# Minibinder design against a DUF3293 domain-containing protein from a Xanthomonadales bacterium

Target sequence: MNAIVRPVASREVELRRAFLGSRYQLQLAGEWLDLSLEESNRALLPWLSGDACWAVIGAVNPGARRYPERLNDRRHAALRARCRREGLVVWPARGMAADGSWVEAAWWLSCPDLRGIDHLACRFGQRAVIWGRGGGPAQLRGYPAFTAELDAK

Starting binder: MTKSTAYFAAIEEVFARFGKDPLFARARSFWNRAKARGRLDDDDDDVEDDIVLVLSNAPDDDEDNDDPAFLRLLIFVLDALDRINDEVRRRR

The two are predicted to dock like this:
Amino acid sequence: MNAIVRPVASREVELRRAFLGSRYQLQLAGEWLDLSLEESNRALLPWLSGDACWAVIGAVNPGARRYPERLNDRRHAALRARCRREGLVVWPARGMAADGSWVEAAWWLSCPDLRGIDHLACRFGQRAVIWGRGGGPAQLRGYPAFTAELDAK
Amino acid sequence: MTKSTAYFAAIEEVFARFGKDPLFARARSFWNRAKARGRLDDDDDDVEDDIVLVLSNAPDDDEDNDDPAFLRLLIFVLDALDRINDEVRRRR
């Protein structure tokens, strides 16, 4: 059993599948809105300047490992504080398992380009974020990039 | 004493408490590497947050961070930071 399957490659595939199978939500005007990975997110347009990049970035469970809630709460607040110091406005967001087994607090924000998003994600040790441009669909972005994404083009 | 100096001293006290315990050698190594690279001496106002991130971010190529001793050390660090913050608040 052990020698037949390579757990390392299987772990990356399972992790990517888990991120892509999750729900991502943004809170606007007191309501949670789903962010689509398949279709446009045109409801975002009033909140964006032009064709800006946006992302759901979390600080909790860095490296896709489970950490104590107290640490995660501290990291969640630290991400917001960092964003505010950099002049970024953030909105409450979250990632959720499709089966409802977990919810992770996050922040939705926009930047002129991906460099601001990458900076924050890497600073907070995140394995991946979901991001988009304008009213387009959400996309997965890994740190490091998922092998499947590199092979796609 | 600056706030960053107080945080640094508190964290060193935590590691001194566990410095001879082999169960915490890995966490001490992470801390020493972060100090050597100078990231904790960055001249911004969020040094407390940087300490939390340095100690809790998963290393890319290091061993499994699921070790209960490592997670327990992180909780002790948070306690130390909270004590510093409470002391500052009380003096006001």
């Amino acid at each position: 059993m052990n020698a037949i399957v390579r757990p390392v490659a299987s772990r990356e595939v399972e992790l990517r599948r888990a991120f892509l199978g999750s729900r991502y939500q943004l809170q606007l005007a007191g309501e949670w809105l789903d962010l689509s990975l398949e279709e446009s997110n045109r409801a975002l347009l009033p909140w964006l300047s032009g064709d800006a990049c946006w992302a759901v970035i979390g600080a909790v469970n860095p490296g896709a490992r489970r950490y104590p809630e107290r640490l995660n709460d501290r990291r969640h607040a630290a991400l917001r504080a960092r964003c505010r110091r950099e002049g970024l406005v953030v909105w409450p967001a979250r990632g959720m398992a499709a089966d409802g087994s977990w919810v992770e607090a996050a922040w939705w924000l926009s930047c002129p380009d991906l460099r601001g998003i990458d900076h924050l994600a890497c600073r907070f040790g995140q394995r991946a974020v979901i991001w988009g441009r304008g009213g387009g669909p959400a996309q997965l972005r890994g740190y490091p990039a998922f092998t499947a994404e590199l092979d796609a083009k | 004493m600056t706030k960053s100096t107080a945080y640094f001293a508190a964290i060193e006290e935590v590691f001194a408490r566990f410095g001879k315990d082999p169960l915490f050698a890995r966490a001490r190594s992470f801390w020493n590497r972060a100090k050597a690279r100078g990231r904790l001496d960055d001249d911004d106002d969020d040094v407390e947050d940087d300490i939390v991130l340095v100690l809790s971010n998963a290393p890319d190529d290091d061993e499994d961070n699921d070790d209960p001793a490592f997670l327990r050390l992180l909780i002790f660090v948070l306690d130390a930071l909270d004590r510093i913050n409470d002391e500052v608040r009380r003096r006001r």

All structures and binding outcomes described here were predicted by computation, and none was measured.

## 1. Mutant L78F/D82H

Built from the starting design, L78F/D82H was predicted to be much the weaker binder. On the binder's fourth helix, L78 had rested against target R70 and L71, and D82 had formed a salt bridge with target R70. The mutant could not be placed reliably. Aromatic bulk, lost charge or both may have been responsible.

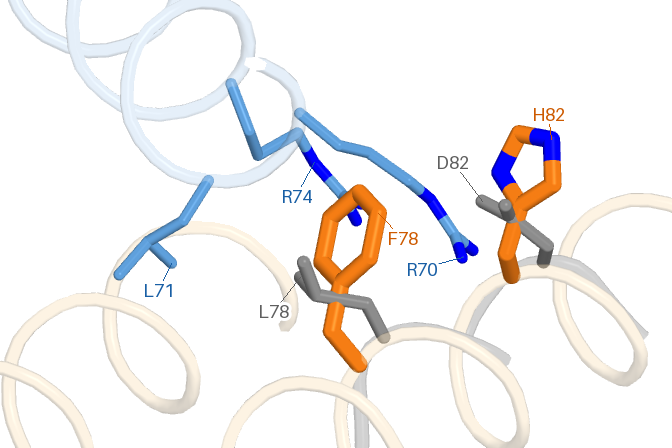
L78F/D82H, laid onto the earlier pose near target R70, L71 and R74, with old side chains gray, new ones orange and target residues blue. Each close-up shows one of several predicted models, with close polar atoms joined by dashes; the description keeps to bonds found in a majority of the models.

## 2. Mutant D66E/L78N

With D66E/L78N in place, the binder was expected to bind far worse. Binder D66, also on the fourth helix, had paired with target R65, and no dependable arrangement emerged after the edits. Since glutamate kept the charge, losing leucine's nonpolar surface beside target L71 seemed the likelier cause.

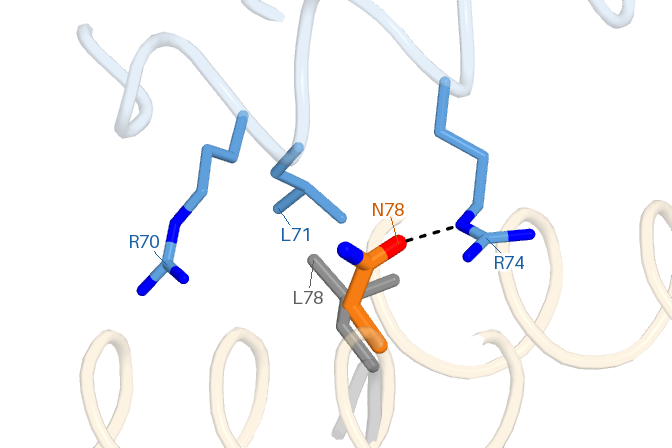
L78N near target R70, L71 and R74.

## 3. Mutant V52K/L53A

Relative to the starting design, V52K/L53A made a far poorer binder in the model. On the binder's third helix, V52 had lain against target R74, and L53 against target R75 and F124. The mutant's position was uncertain. Lysine may have been repelled by the arginines, while alanine was probably too short to replace leucine.

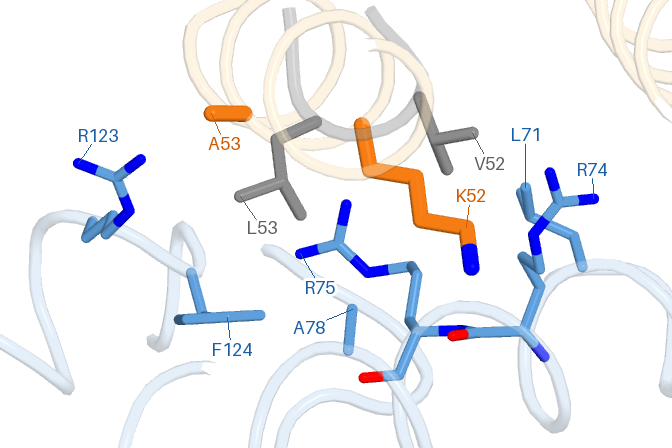
V52K/L53A, laid onto the earlier pose near target L71, R74, R75, A78, R123 and F124.

## 4. Mutant V52D/L53Y

The V52D/L53Y mutant was also computed to be much weaker, and no trustworthy complex was found. Aspartate complemented target R74 in charge but gave up valine's nonpolar surface, and tyrosine may have been too bulky beside target F124. The two effects could not be separated.

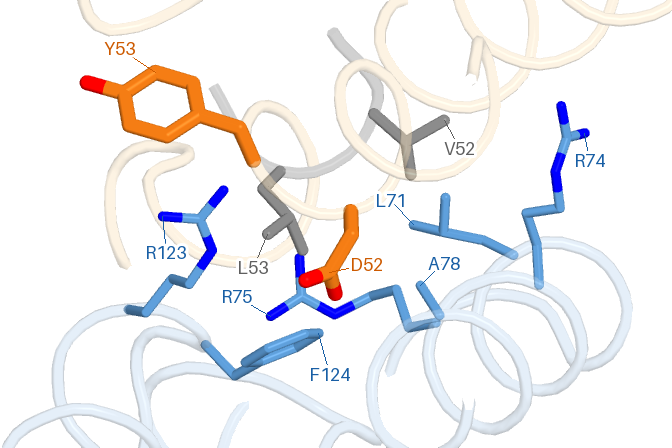
V52D/L53Y, laid onto the earlier pose near target L71, R74, R75, A78, R123 and F124.

## 5. Mutant L53N/L71Y

With L53N/L71Y, predicted binding was far worse. Binder L53 had covered target F124, and binder L71, on the fourth helix, had met target Y67. The mutant had no well-defined placement, perhaps because both patches preferred leucine to a polar amide or a larger ring.

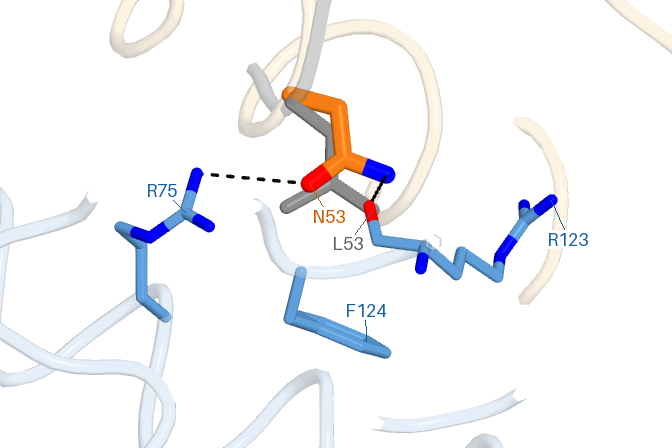
L53N near target R75, R123 and F124.

## 6. Mutant E63D/D67R

Relative to the starting design, E63D/D67R gave a better predicted binder and became the best design so far. Binder position 63, in a loop, made no lasting contact before or after. On the fourth helix, D67 had made none either, but R67 lay against target R65 and Y67 and hydrogen-bonded to the backbone of target R66. The binder shifted, and its D64 gained a salt bridge with target R65. Arginine's reach plausibly outweighed the nearby like charge, although neither edit was tested alone.

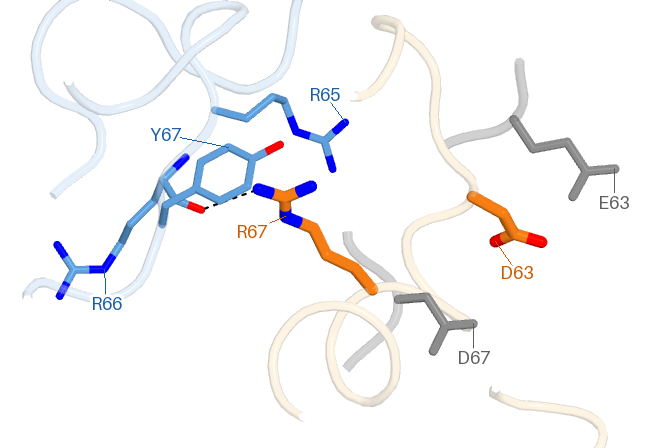
E63D/D67R, with target R65, R66 and Y67.

## 7. Mutant L53D/D61L

Built from the best design so far, L53D/D61L was modelled as much the weaker binder. Binder D61, in a loop, had only grazed target R65, whereas L53 had packed against target R75 and F124. No reliable complex formed, most plausibly because aspartate could not supply that packing.

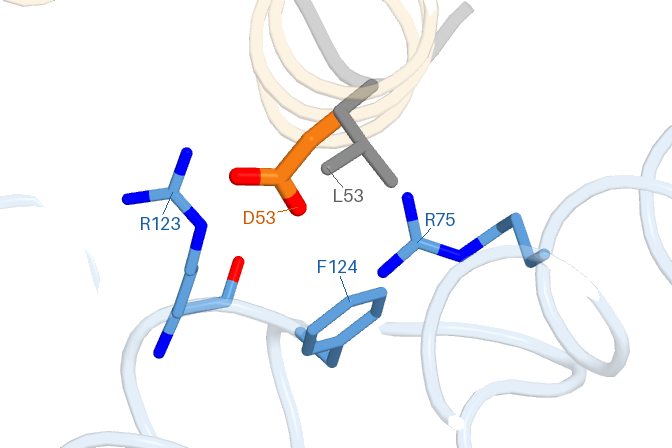
L53D near target R75, R123 and F124.

## 8. Mutant A58Y/R67Q

With A58Y/R67Q in place, the binder was expected to bind far worse, and its placement was unresolved. Glutamine may have been too short to reproduce the contacts of binder R67 with target R65, R66 and Y67. Tyrosine may also have crowded the loop, where binder A58 had just brushed target Y67.

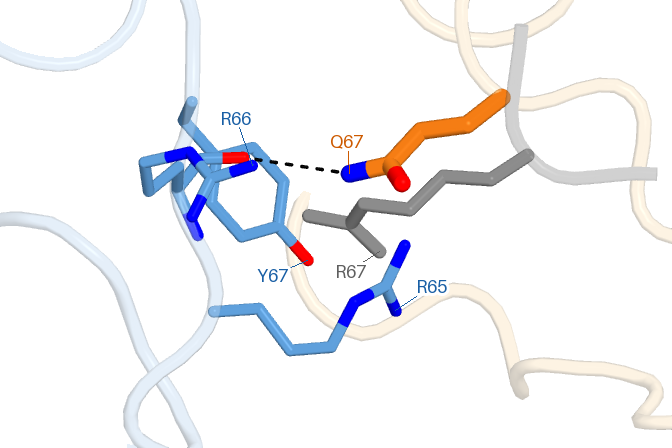
R67Q near target R65, R66 and Y67.

## 9. Mutant D46M/V52I

Relative to the best design so far, D46M/V52I improved predicted binding, and both edits were kept. On the third helix, binder D46 had by then scarcely reached target R85, while M46 packed against target R82 and R85. Binder I52 retained valine's contact with target R74, although binder E48 no longer packed there. Binder D41 and D50 gained salt bridges with target R82, and D43 with target R85. Methionine may have covered the arginines' hydrocarbon stems while neighboring acids met their charged tips.

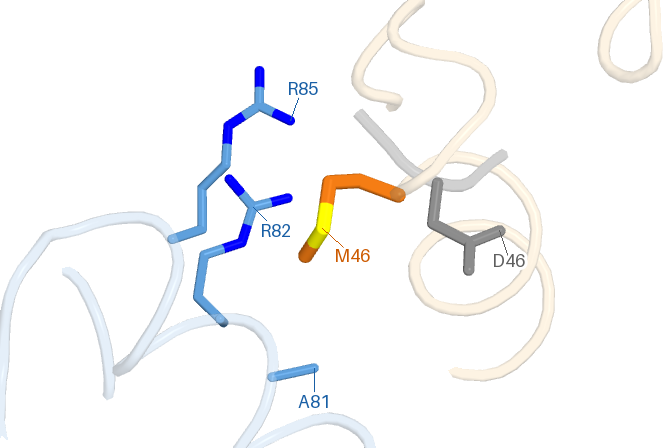
D46M near target A81, R82 and R85.

## 10. Mutant L78W/D79W

The L78W/D79W mutant was predicted to be far weaker than the best design so far. Binder L78 had nestled among target R70, L71 and R74, and D79 had paired with target R70. The model found no convincing arrangement. Two tryptophans probably overfilled the space, besides removing a salt bridge.

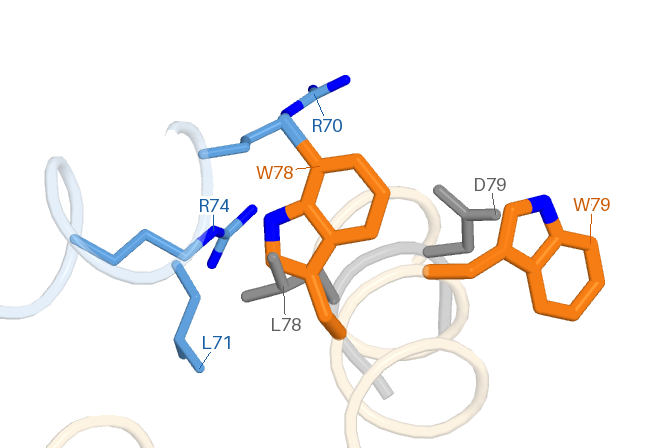
L78W/D79W near target R70, L71 and R74.

## 11. Mutant D41F/D62E

With D41F/D62E, the binder was expected to bind better, and these two loop edits were carried forward. Binder F41 gave up aspartate's salt bridge with target R82 and found no stable contact. Its neighbors gained, however: binder L40 packed on target F146 and made a backbone hydrogen bond to target R123, which binder D42 also engaged. Binder E62 formed a salt bridge with target R11, where D62 had lacked a partner. Glutamate's length, a rearranged loop around F41 or both could explain the gain.

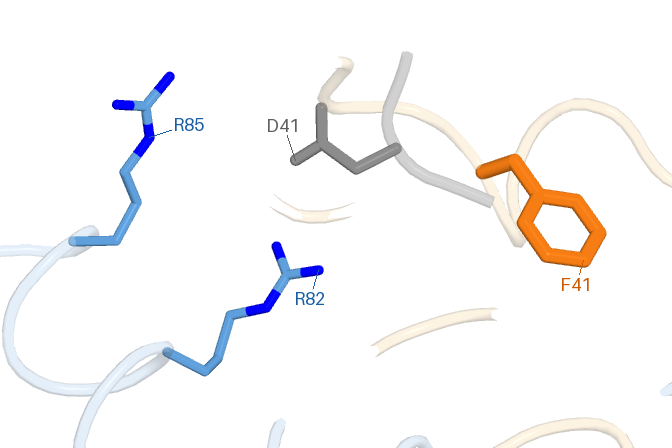
D41F near target R82 and R85.

## 12. Mutant I52E/L78I

Relative to the best design so far, I52E/L78I made a far poorer predicted binder. Binder E52 replaced packing on target R74 with a salt bridge, and I78 kept target L71 and R74 but lost R70. Binder M46 moved from target A81 and R85 to R123, and L40 lost its hydrogen bond. New packing by binder L53 and V54 on target F146 apparently did not compensate. Nonpolar shape may have mattered more here than an added charge pair.

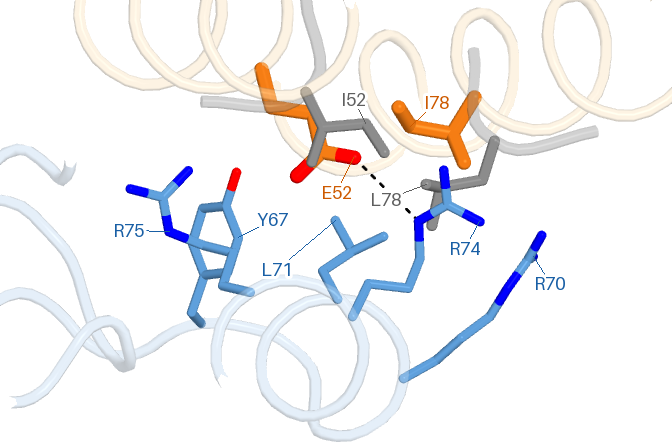
I52E/L78I near target Y67, R70, L71, R74 and R75.

## 13. Mutant R39L/D60A

The R39L/D60A mutant was computed to be the weaker binder. Both edits lay in loops. Binder R39 had hydrogen-bonded to the backbone of target E149, and D60 had packed and paired with target R65. Their replacements made only backbone hydrogen bonds, to target R123 and R65 respectively. Binder L40, E62 and I75 also lost contacts with target F146, R11 and P68, which seemingly outweighed new hydrogen bonds elsewhere.

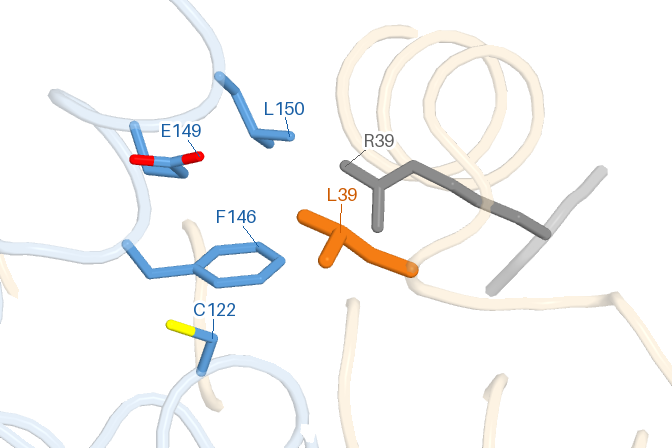
R39L near target C122, F146, E149 and L150, with the old binder laid onto the new pose.

## 14. Mutant F41E/D61R

With F41E/D61R in place, predicted binding was worse. Binder E41 gained salt bridges with target R82 and R123, while R61 lost aspartate's marginal contact with target R65. The contacts that binder L40 and D42 had gained alongside F41 disappeared. This suggested an indirect role for phenylalanine, although R61 may also have been unwelcome near target R65.

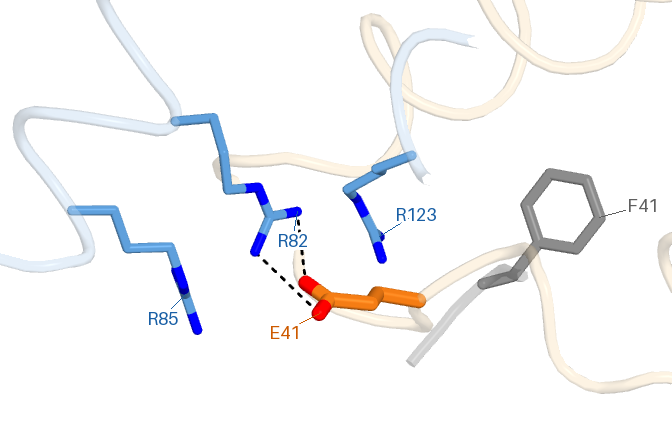
F41E near target R82, R85 and R123.

## 15. Mutant D60A/D61R

Relative to the best design so far, D60A/D61R gave a far poorer binder in the model. Neither new residue held a contact, so the salt bridge from binder D60 to target R65 was gone. The binder shifted, parting its F30 from target F146 and its R37 from target L150. Making this loop less acidic probably loosened its hold on the basic surface.

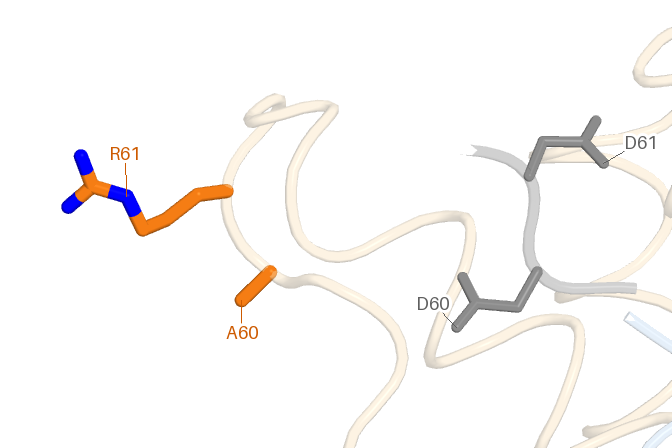
D60A/D61R, with the old binder laid onto the new pose and no target residue close enough to draw.

## 16. Mutant F30H/E62Q

The F30H/E62Q mutant was predicted to be neither clearly stronger nor weaker, and was not kept. On the binder's second helix, F30 had packed on target F146 and L150, whereas H30 reached only L150. Binder Q62 lost the salt bridge with target R11, and binder L40 left target F146. Binder R37 traded a hydrogen bond to target L150 for contacts with target E149 and A152, perhaps offsetting these losses.

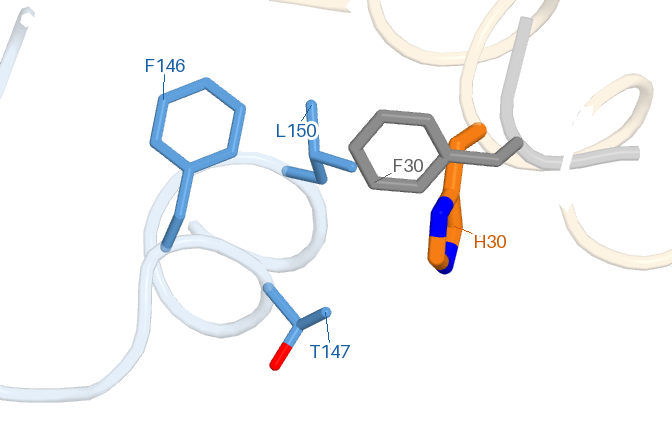
F30H near target F146, T147 and L150.

## The final design and what the predictions favored

The best design overall was mutant 11, carrying D41F/D46M/V52I/D62E/E63D/D67R. It was predicted to bind far better than the starting design, with a confidently modelled interface.

Final sequence: MTKSTAYFAAIEEVFARFGKDPLFARARSFWNRAKARGRLFDDDDMVEDDIILVLSNAPDDEDDNDRPAFLRLLIFVLDALDRINDEVRRRR

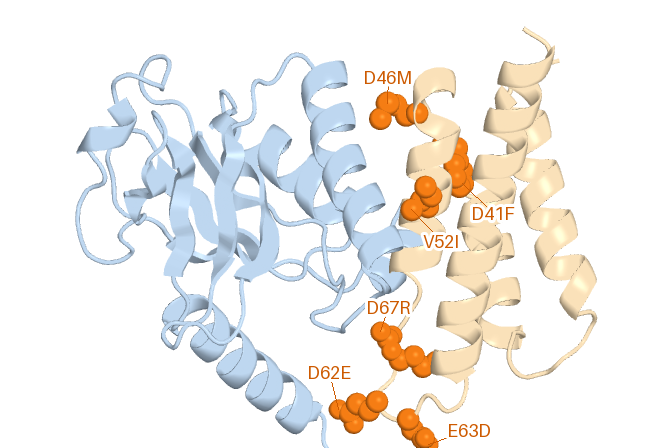
The final complex, with the target pale blue, the binder pale orange and side chains that differ from the start as orange spheres.

The predictions favored aliphatic side chains on the binder's third and fourth helices: methionine at 46 against target R82 and R85, isoleucine at 52 against target R74, leucine at 53 against target R75 and F124, and leucine at 78 against target R70, L71 and R74. Binder L71 and R67 held the target loop around Y67, while binder F30 and L40 covered target F146, possibly helped by F41.

Around this core, the models favored acids facing the target's arginines, notably binder D60 at target R65 and binder D79 and D82 at target R70. The bridge from binder E62 to target R11 appeared more dispensable.

The predictions argued against replacing binder L53 or L78, placing a charge at 52, removing the acid at 60 or putting arginine at 61. Every mutant carried two edits, so these preferences remained inferences. Even on this arginine-rich target, an extra salt bridge did not improve predicted binding when nonpolar packing was lost with it.